A glutamine, ready to hydrogen-bond, sits among leucines and a phenylalanine on the strands of this binding site. The target is an archaeal transcriptional regulator of the Lrp/AsnC family, and the design is a helical minibinder of 81 residues. All structures and outcomes here are computed predictions; no binding was measured.

Target: MILYQCRIEVLPDLVKTVFSELEKVEGVSRVEKMIVEVSYQNPNIDYFVELKTTDENKLQSSIKAVKEIGGVALIEPLLHIHIDRLPCRGDGKKCIKSLCPHYTAYDTCDLKIKVQ

Starting binder: GSYSQSLKRLIEKVAAGEIDEEYLSADDIIKVLTAVNMVKFSKLKDPDALLVLKAGERIKELMKKAGNDYAAEAFEKVLNQ

Modelled complex:
């Protein structure tokens, strides 16, 4: 599972169109208006967009779809991580095992969490 | 705001040093990374911005101590953008 977050700049008169098209993009999990410093020189509106996909190919296809939406003037990456490389909650119930850097060859956790 | 009440309580506990790394889930880490991104781009106009940034710094330190350089680097990047 890959998590990607970006900032997009949206032409003010196309906000409704961009939101309608974002709903069609595979993997979009969150869209929020960003509160940024007001600039009379740039009338575009900043939005936070989050994508969750299963692999890099699907991610790149979805990023391309976002870039190609009429009214999206800019896309700036904010975060690109593989969720399976993050630690578990510490109770072992969501252990990713061999995908976790703390998981050992002996089927144990070096953080001393009981693996389920 | 940009986060739930449960996330706010997590941020408060982390910033106060009340949470050990073994109790942070991947979901908790994603929520705090997201919150750091949001407050960095709000230019600190979020009333909880300083608390969010402190929580981000403390989780980065916890991940380094735990040997999770991947998570620590993710926090380093969002904190320094």

The binder's helix 2 lies across the target's strands, with Thr34 and Asn37 hydrogen-bonding to that glutamine, Gln5. Each step edits the template, meaning the best design so far.

## Step 1: S42V/A71S

When S42V/A71S is introduced into the template, predicted binding declines sharply. Binder Ser42, in helix 2, only grazes target Ile35, and binder Ala71, in helix 4, grazes target Leu86 and Pro87. The variant cannot be placed reliably, and such faint contacts do not explain why. The template stays.

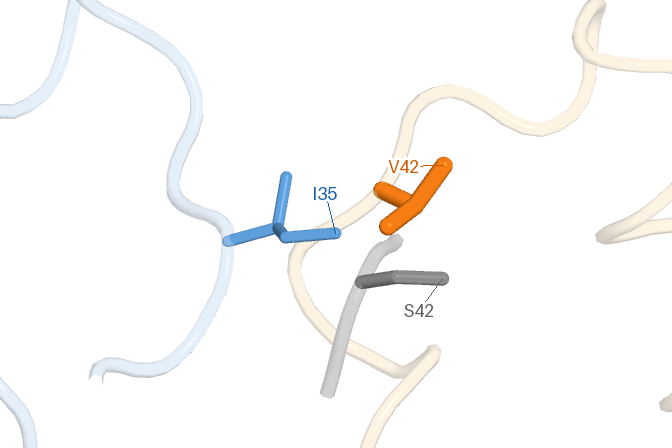
S42V beside target Ile35, with the old side chain gray, the new one orange and the target blue. These views use one predicted model apiece and draw its polar contacts as dashes; the description keeps to bonds found in a majority of the models.

## Step 2: S25E/M63L

The S25E/M63L variant is predicted to perform worse than the template and is dropped. Binder Ser25 rests against target Arg89. Glutamate adds a salt bridge there and a hydrogen bond to the target's Lys94 backbone, but approaches the like-charged target Asp91. In binder helix 3, leucine loses methionine's contact with target Pro87. Repulsion or lost packing may outweigh the new bonds.

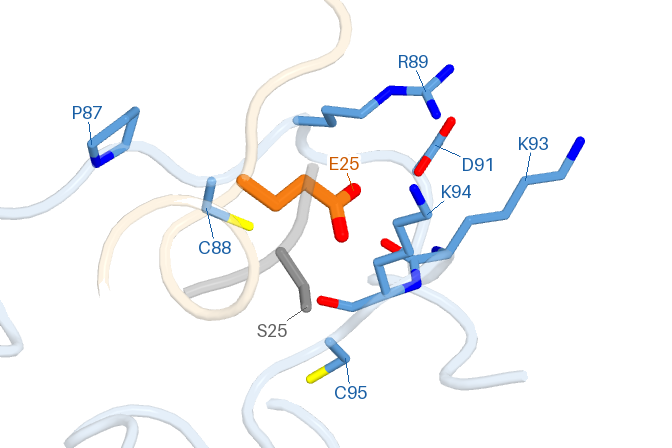
S25E with target Arg89, Asp91 and Lys94.

## Step 3: E22G/F41A

Were the binder to take on E22G/F41A, the expected result would be better binding. In helix 2, Phe41 touches target Arg7, Met34 and Leu78, while alanine keeps only Leu78. Binder loop position 22 is marginal before and after. The ring may fit awkwardly, or glycine may relax the loop. Both edits enter the template.

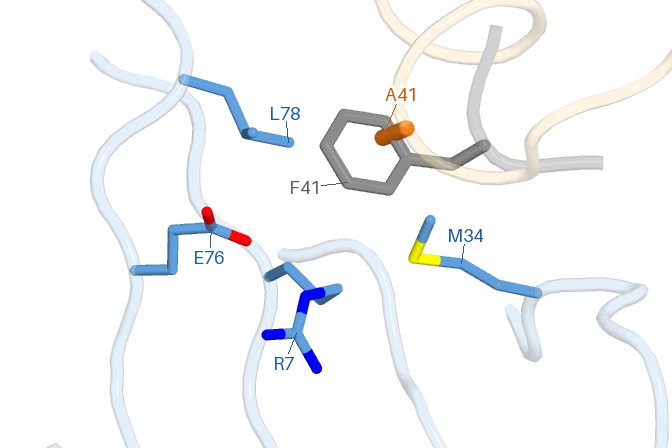
F41A with target Arg7, Met34 and Leu78.

## Step 4: V14A/N37I

The prediction for V14A/N37I is a probable gain in affinity, and both edits are kept. Binder position 37 gives up its hydrogen bond to target Gln5, but now meets target Leu79 as well as Leu78. A nonpolar side chain plausibly suits these leucines better. Binder position 14 has no lasting contact, while binder Lys45 gains a salt bridge to target Glu37.

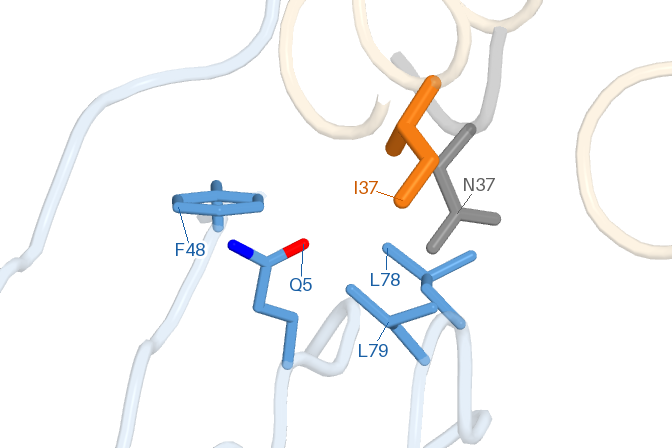
N37I with target Gln5, Leu78 and Leu79.

## Step 5: E12K/Q81R

With E12K/Q81R, modelled binding stays about level. The binder's terminal Gln81 hydrogen-bonds to the target's Leu78 backbone; arginine bonds to the target's Pro77 backbone instead and pairs with target Glu76. Meanwhile binder Lys45 loses its salt bridge, so gain and loss may cancel. Binder position 12 remains off the interface. Neither edit is kept.

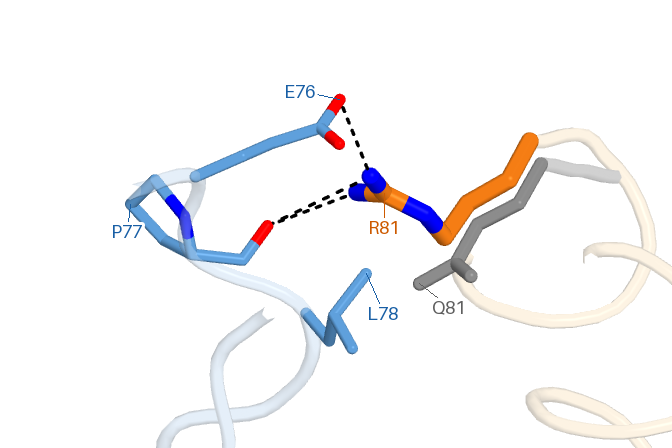
Q81R with target Glu76, Pro77 and Leu78.

## Step 6: G22S/I29A/L33E

When G22S/I29A/L33E is introduced, predicted binding falls steeply, and no dependable complex emerges. In the template, binder Ile29 covers target Leu86 and Pro87, and binder Leu33 meets target Leu79. Shrinking one and charging the other probably spoils this hydrophobic face, though the loop edit at 22 may contribute. The template stands.

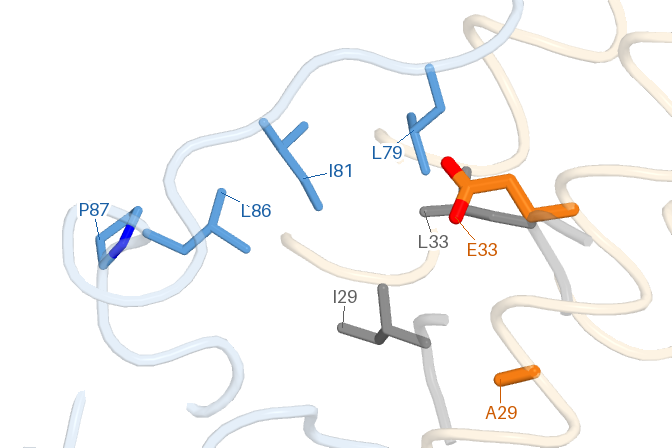
L33E and I29A with target Leu79, Leu86 and Pro87.

## Step 7: M38N/A41F

The M38N/A41F variant performs worse than the template in the prediction and is set aside. Binder Met38 lies against target Phe48, whereas the shorter, polar asparagine finds no stable partner. The restored binder Phe41 reaches target Met34 and Leu78, but its added packing apparently does not compensate, and the ring may itself be a burden.

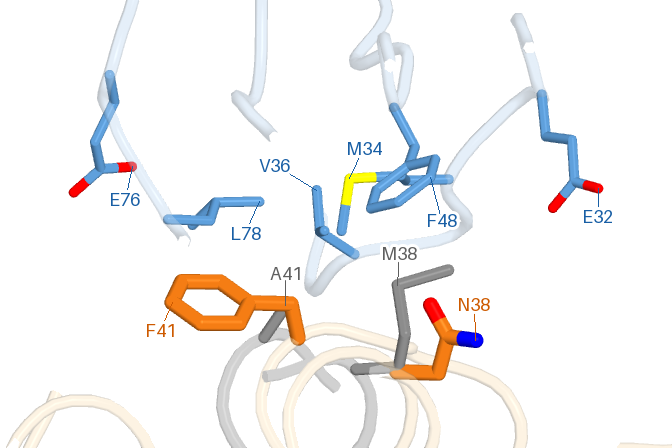
A41F and M38N with target Met34, Phe48 and Leu78.

## Step 8: Y70Q/V78F/Q81F

Were the binder to adopt Y70Q/V78F/Q81F, a large loss of binding would be expected. Tyr70, in binder helix 4, nestles against target Ile81, Arg85 and Leu86 and hydrogen-bonds to the target's His82 backbone. Glutamine only brushes them, probably for want of a broad ring. Binder Phe78 gains packing with target Leu78, binder Phe81 loses the bond to it, and the binder shifts. Nothing is kept.

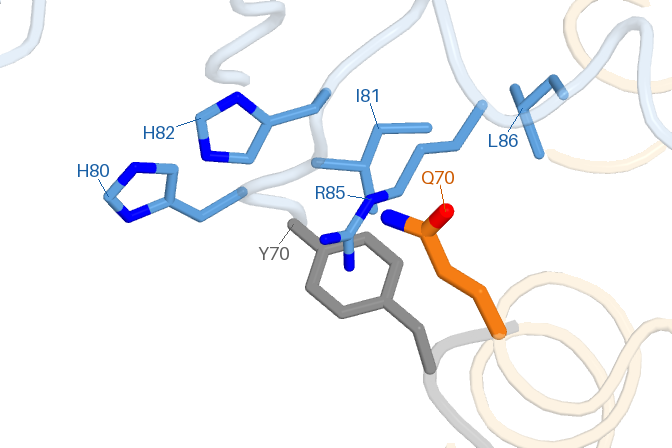
Y70Q with target Ile81, His82, Arg85 and Leu86.

## Step 9: L33K/Y70L

For L33K/Y70L, the prediction is probably a large loss of affinity. The variant has no trustworthy placement, so only the old contacts offer clues. Lysine puts charge where the binder met target Leu79, and leucine lacks the ring and hydroxyl of binder Tyr70. Either could be responsible. The template is unchanged.

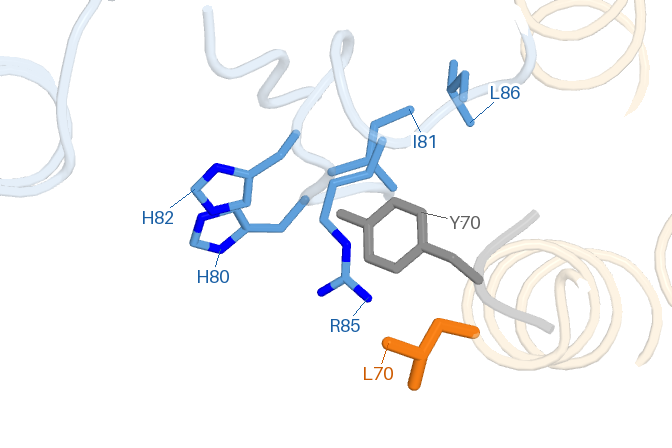
Y70L, overlaid on the earlier design's pose, with target Ile81, His82, Arg85 and Leu86.

## Step 10: A14V/Y23Q/D46N

With A14V/Y23Q/D46N, modelled binding moves upward, and the variant becomes the template. None of the new side chains holds a target contact, so the effect is presumably indirect. Binder Ser42 and Asn68 gain hydrogen bonds to the backbones of target Ile35 and Arg85, respectively, and binder Met63 regains target Pro87, although binder Lys45 loses its salt bridge.

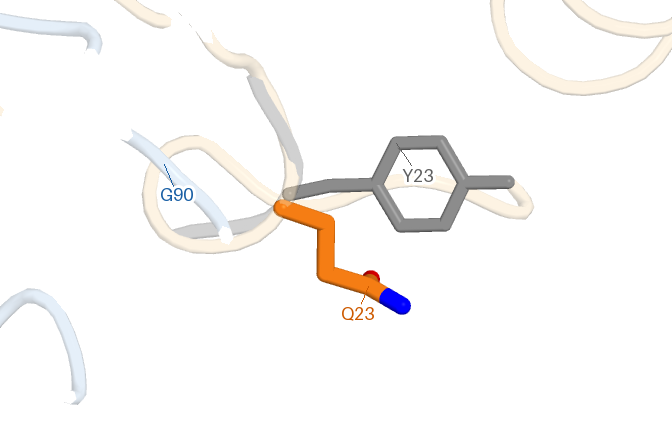
Y23Q near target Gly90, with the old binder overlaid on the new pose.

## Step 11: L24V/I37Q/A41K

When L24V/I37Q/A41K is introduced, predicted binding declines greatly. Binder Gln37 keeps target Leu78 but loses Leu79, as binder Leu33 also loses Leu79. Binder Lys41 forms a salt bridge with target Glu76, and binder position 24 stays peripheral. The ion pair seems a poor exchange for hydrophobic packing, and the edits are discarded.

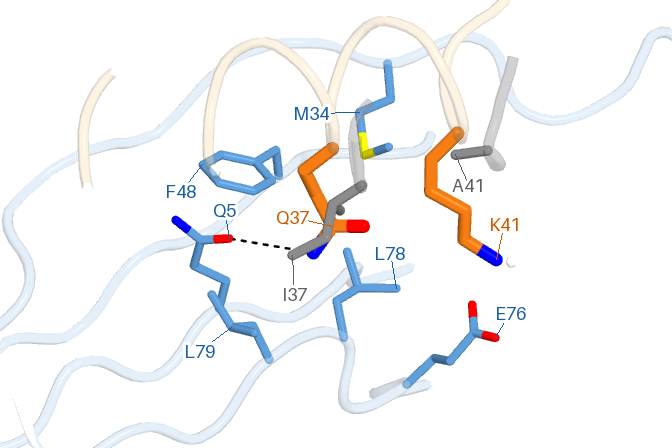
A41K and I37Q with target Glu76, Leu78 and Leu79.

## Step 12: N68V/A71M

The N68V/A71M variant is predicted to perform far worse than the template. Valine cannot make the side-chain hydrogen bond that probably ties binder Asn68 to the target's Arg85 backbone, and methionine may be too large for binder position 71. The binder moves, and its Ile29 and Ile30 leave target Leu86. Both edits are dropped.

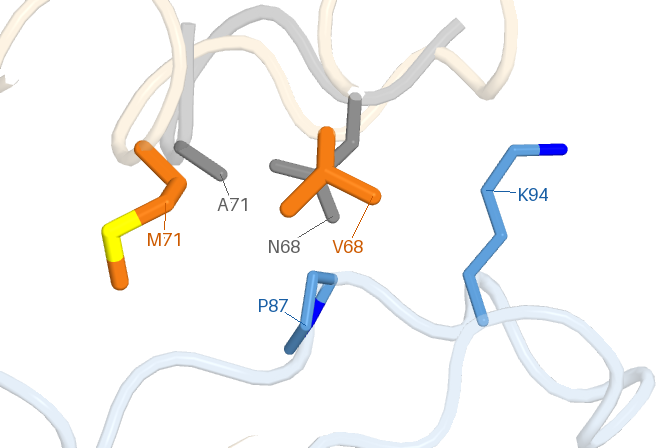
N68V and A71M near target Pro87 and Lys94, with the old binder overlaid on the new pose.

## Step 13: E21D/S25A/Y70F

Were the binder to take on E21D/S25A/Y70F, the predicted result would be much weaker binding. Binder Phe70 keeps the ring contacts but lacks the bond to the target's His82 backbone. Binder Ala25 loses target Arg89, binder position 21 remains uninvolved, and the pose changes. Either missing hydroxyl may matter; this variant cannot separate them. The template stays.

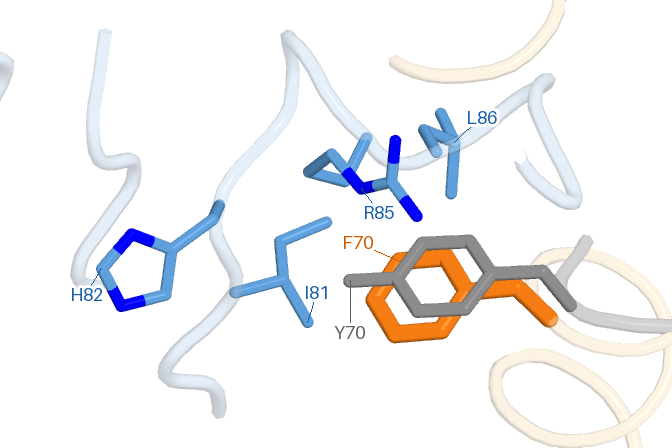
Y70F with target Ile81, His82, Arg85 and Leu86, the old binder overlaid on the new pose.

## Step 14: L24V/I37N/M38F

The prediction for L24V/I37N/M38F is a probable loss of affinity, so it is not kept. Binder Asn37 recovers its bond to target Gln5 but gives up target Leu79. Binder Phe38 adds contact with target Glu32, while binder Val24 sits clear. The binder shifts and loses its backbone bond to target Ile35, suggesting that local gains cost it the overall fit.

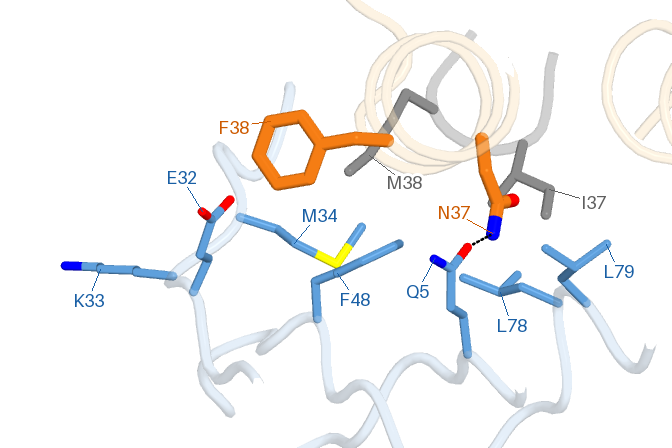
I37N and M38F with target Gln5, Glu32, Phe48 and Leu79.

## Step 15: I37N/A41P

With I37N/A41P, modelled binding moves sharply downward. Binder Asn37 again trades target Leu79 for Gln5. Binder Pro41 touches target Met34, but proline lacks a backbone NH and may distort helix 2, which would explain why neighbouring Ser42 releases target Ile35. The template stands.

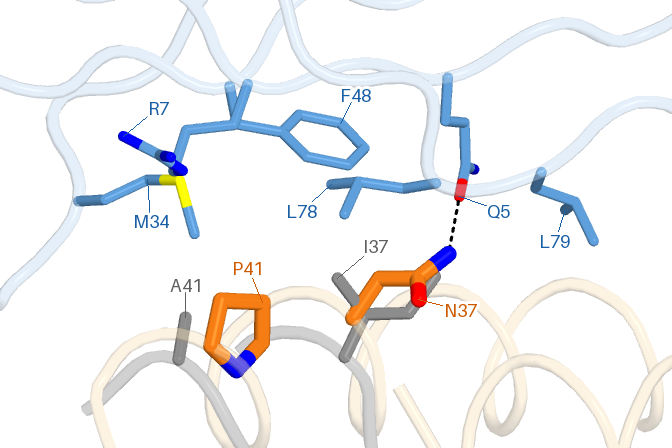
I37N and A41P with target Gln5, Met34 and Leu79.

## Step 16: A26V/Y70S

When A26V/Y70S is introduced, predicted binding drops far below the template's. Binder Ala26 fits against target Leu86 and shares a backbone hydrogen bond with target Cys88. Valine, perhaps too bulky, loses the bond and only skims the surface. Binder Ser70 holds none of tyrosine's contacts, and the binder is displaced. Neither edit is kept.

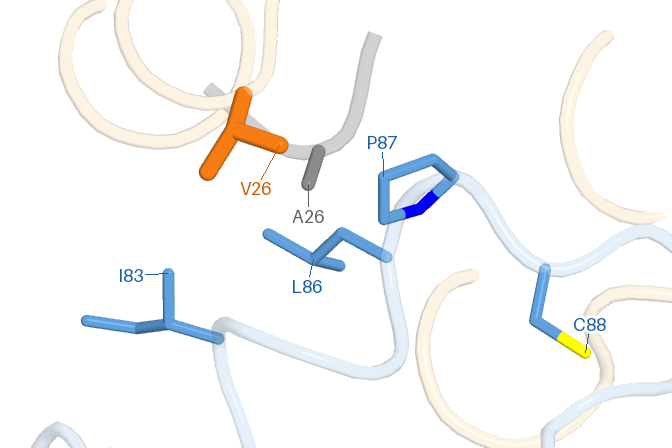
A26V with target Ile83, Leu86 and Cys88.

## Step 17: T34W/A41M

The T34W/A41M variant is predicted to perform far worse than the template and is discarded. Binder Trp34 still touches target Phe48 but loses threonine's bond to target Gln5. Binder Met41 reaches target Arg7, Met34 and Leu78, as phenylalanine once did, while binder Ser42 parts from target Ile35. Added bulk may keep helix 2 from seating closely.

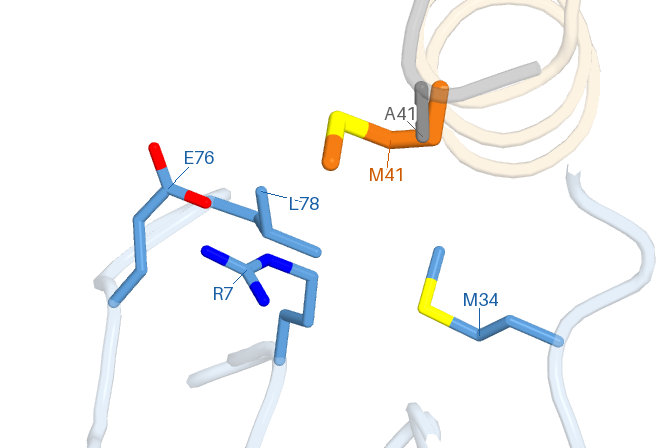
A41M with target Arg7, Met34 and Leu78.

## What the target wants

The best design comes from step 10 and is predicted to bind far better than the start, with a confidently modelled interface. It carries E22G/Y23Q/N37I/F41A/D46N, position 14 having returned to valine.

Final binder: GSYSQSLKRLIEKVAAGEIDEGQLSADDIIKVLTAVIMVKASKLKNPDALLVLKAGERIKELMKKAGNDYAAEAFEKVLNQ

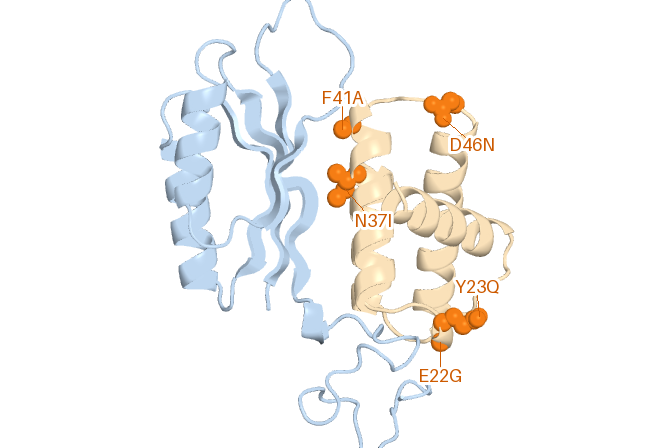
The final complex, with the target pale blue, the binder pale orange and side chains that differ from the start as orange spheres.

Because edits always came in groups, preferences at single positions are inferences. The predictions favor a nonpolar face on binder helix 2: a small Ala26 with Ile29 and Ile30 around target Leu86, binder Leu33 and Ile37 against target Leu79, and a flexible binder Met38 against target Met34 and Phe48.

They also favor well-placed hydrogen bonds, mostly to the target's backbone. Binder Tyr70 supplies both a ring for packing and a bond to target His82, while binder Ser42 and Asn68 hold target Ile35 and Arg85. Small hydroxyl-bearing residues suit binder position 34, bonded to target Gln5, and binder position 25, beside target Arg89.

On the binder, the predictions disfavor charge at 33, polar amides at 37, long side chains or proline at 41, and replacing Tyr70 or Ala71. They give no reason to trade existing packing for a new salt bridge.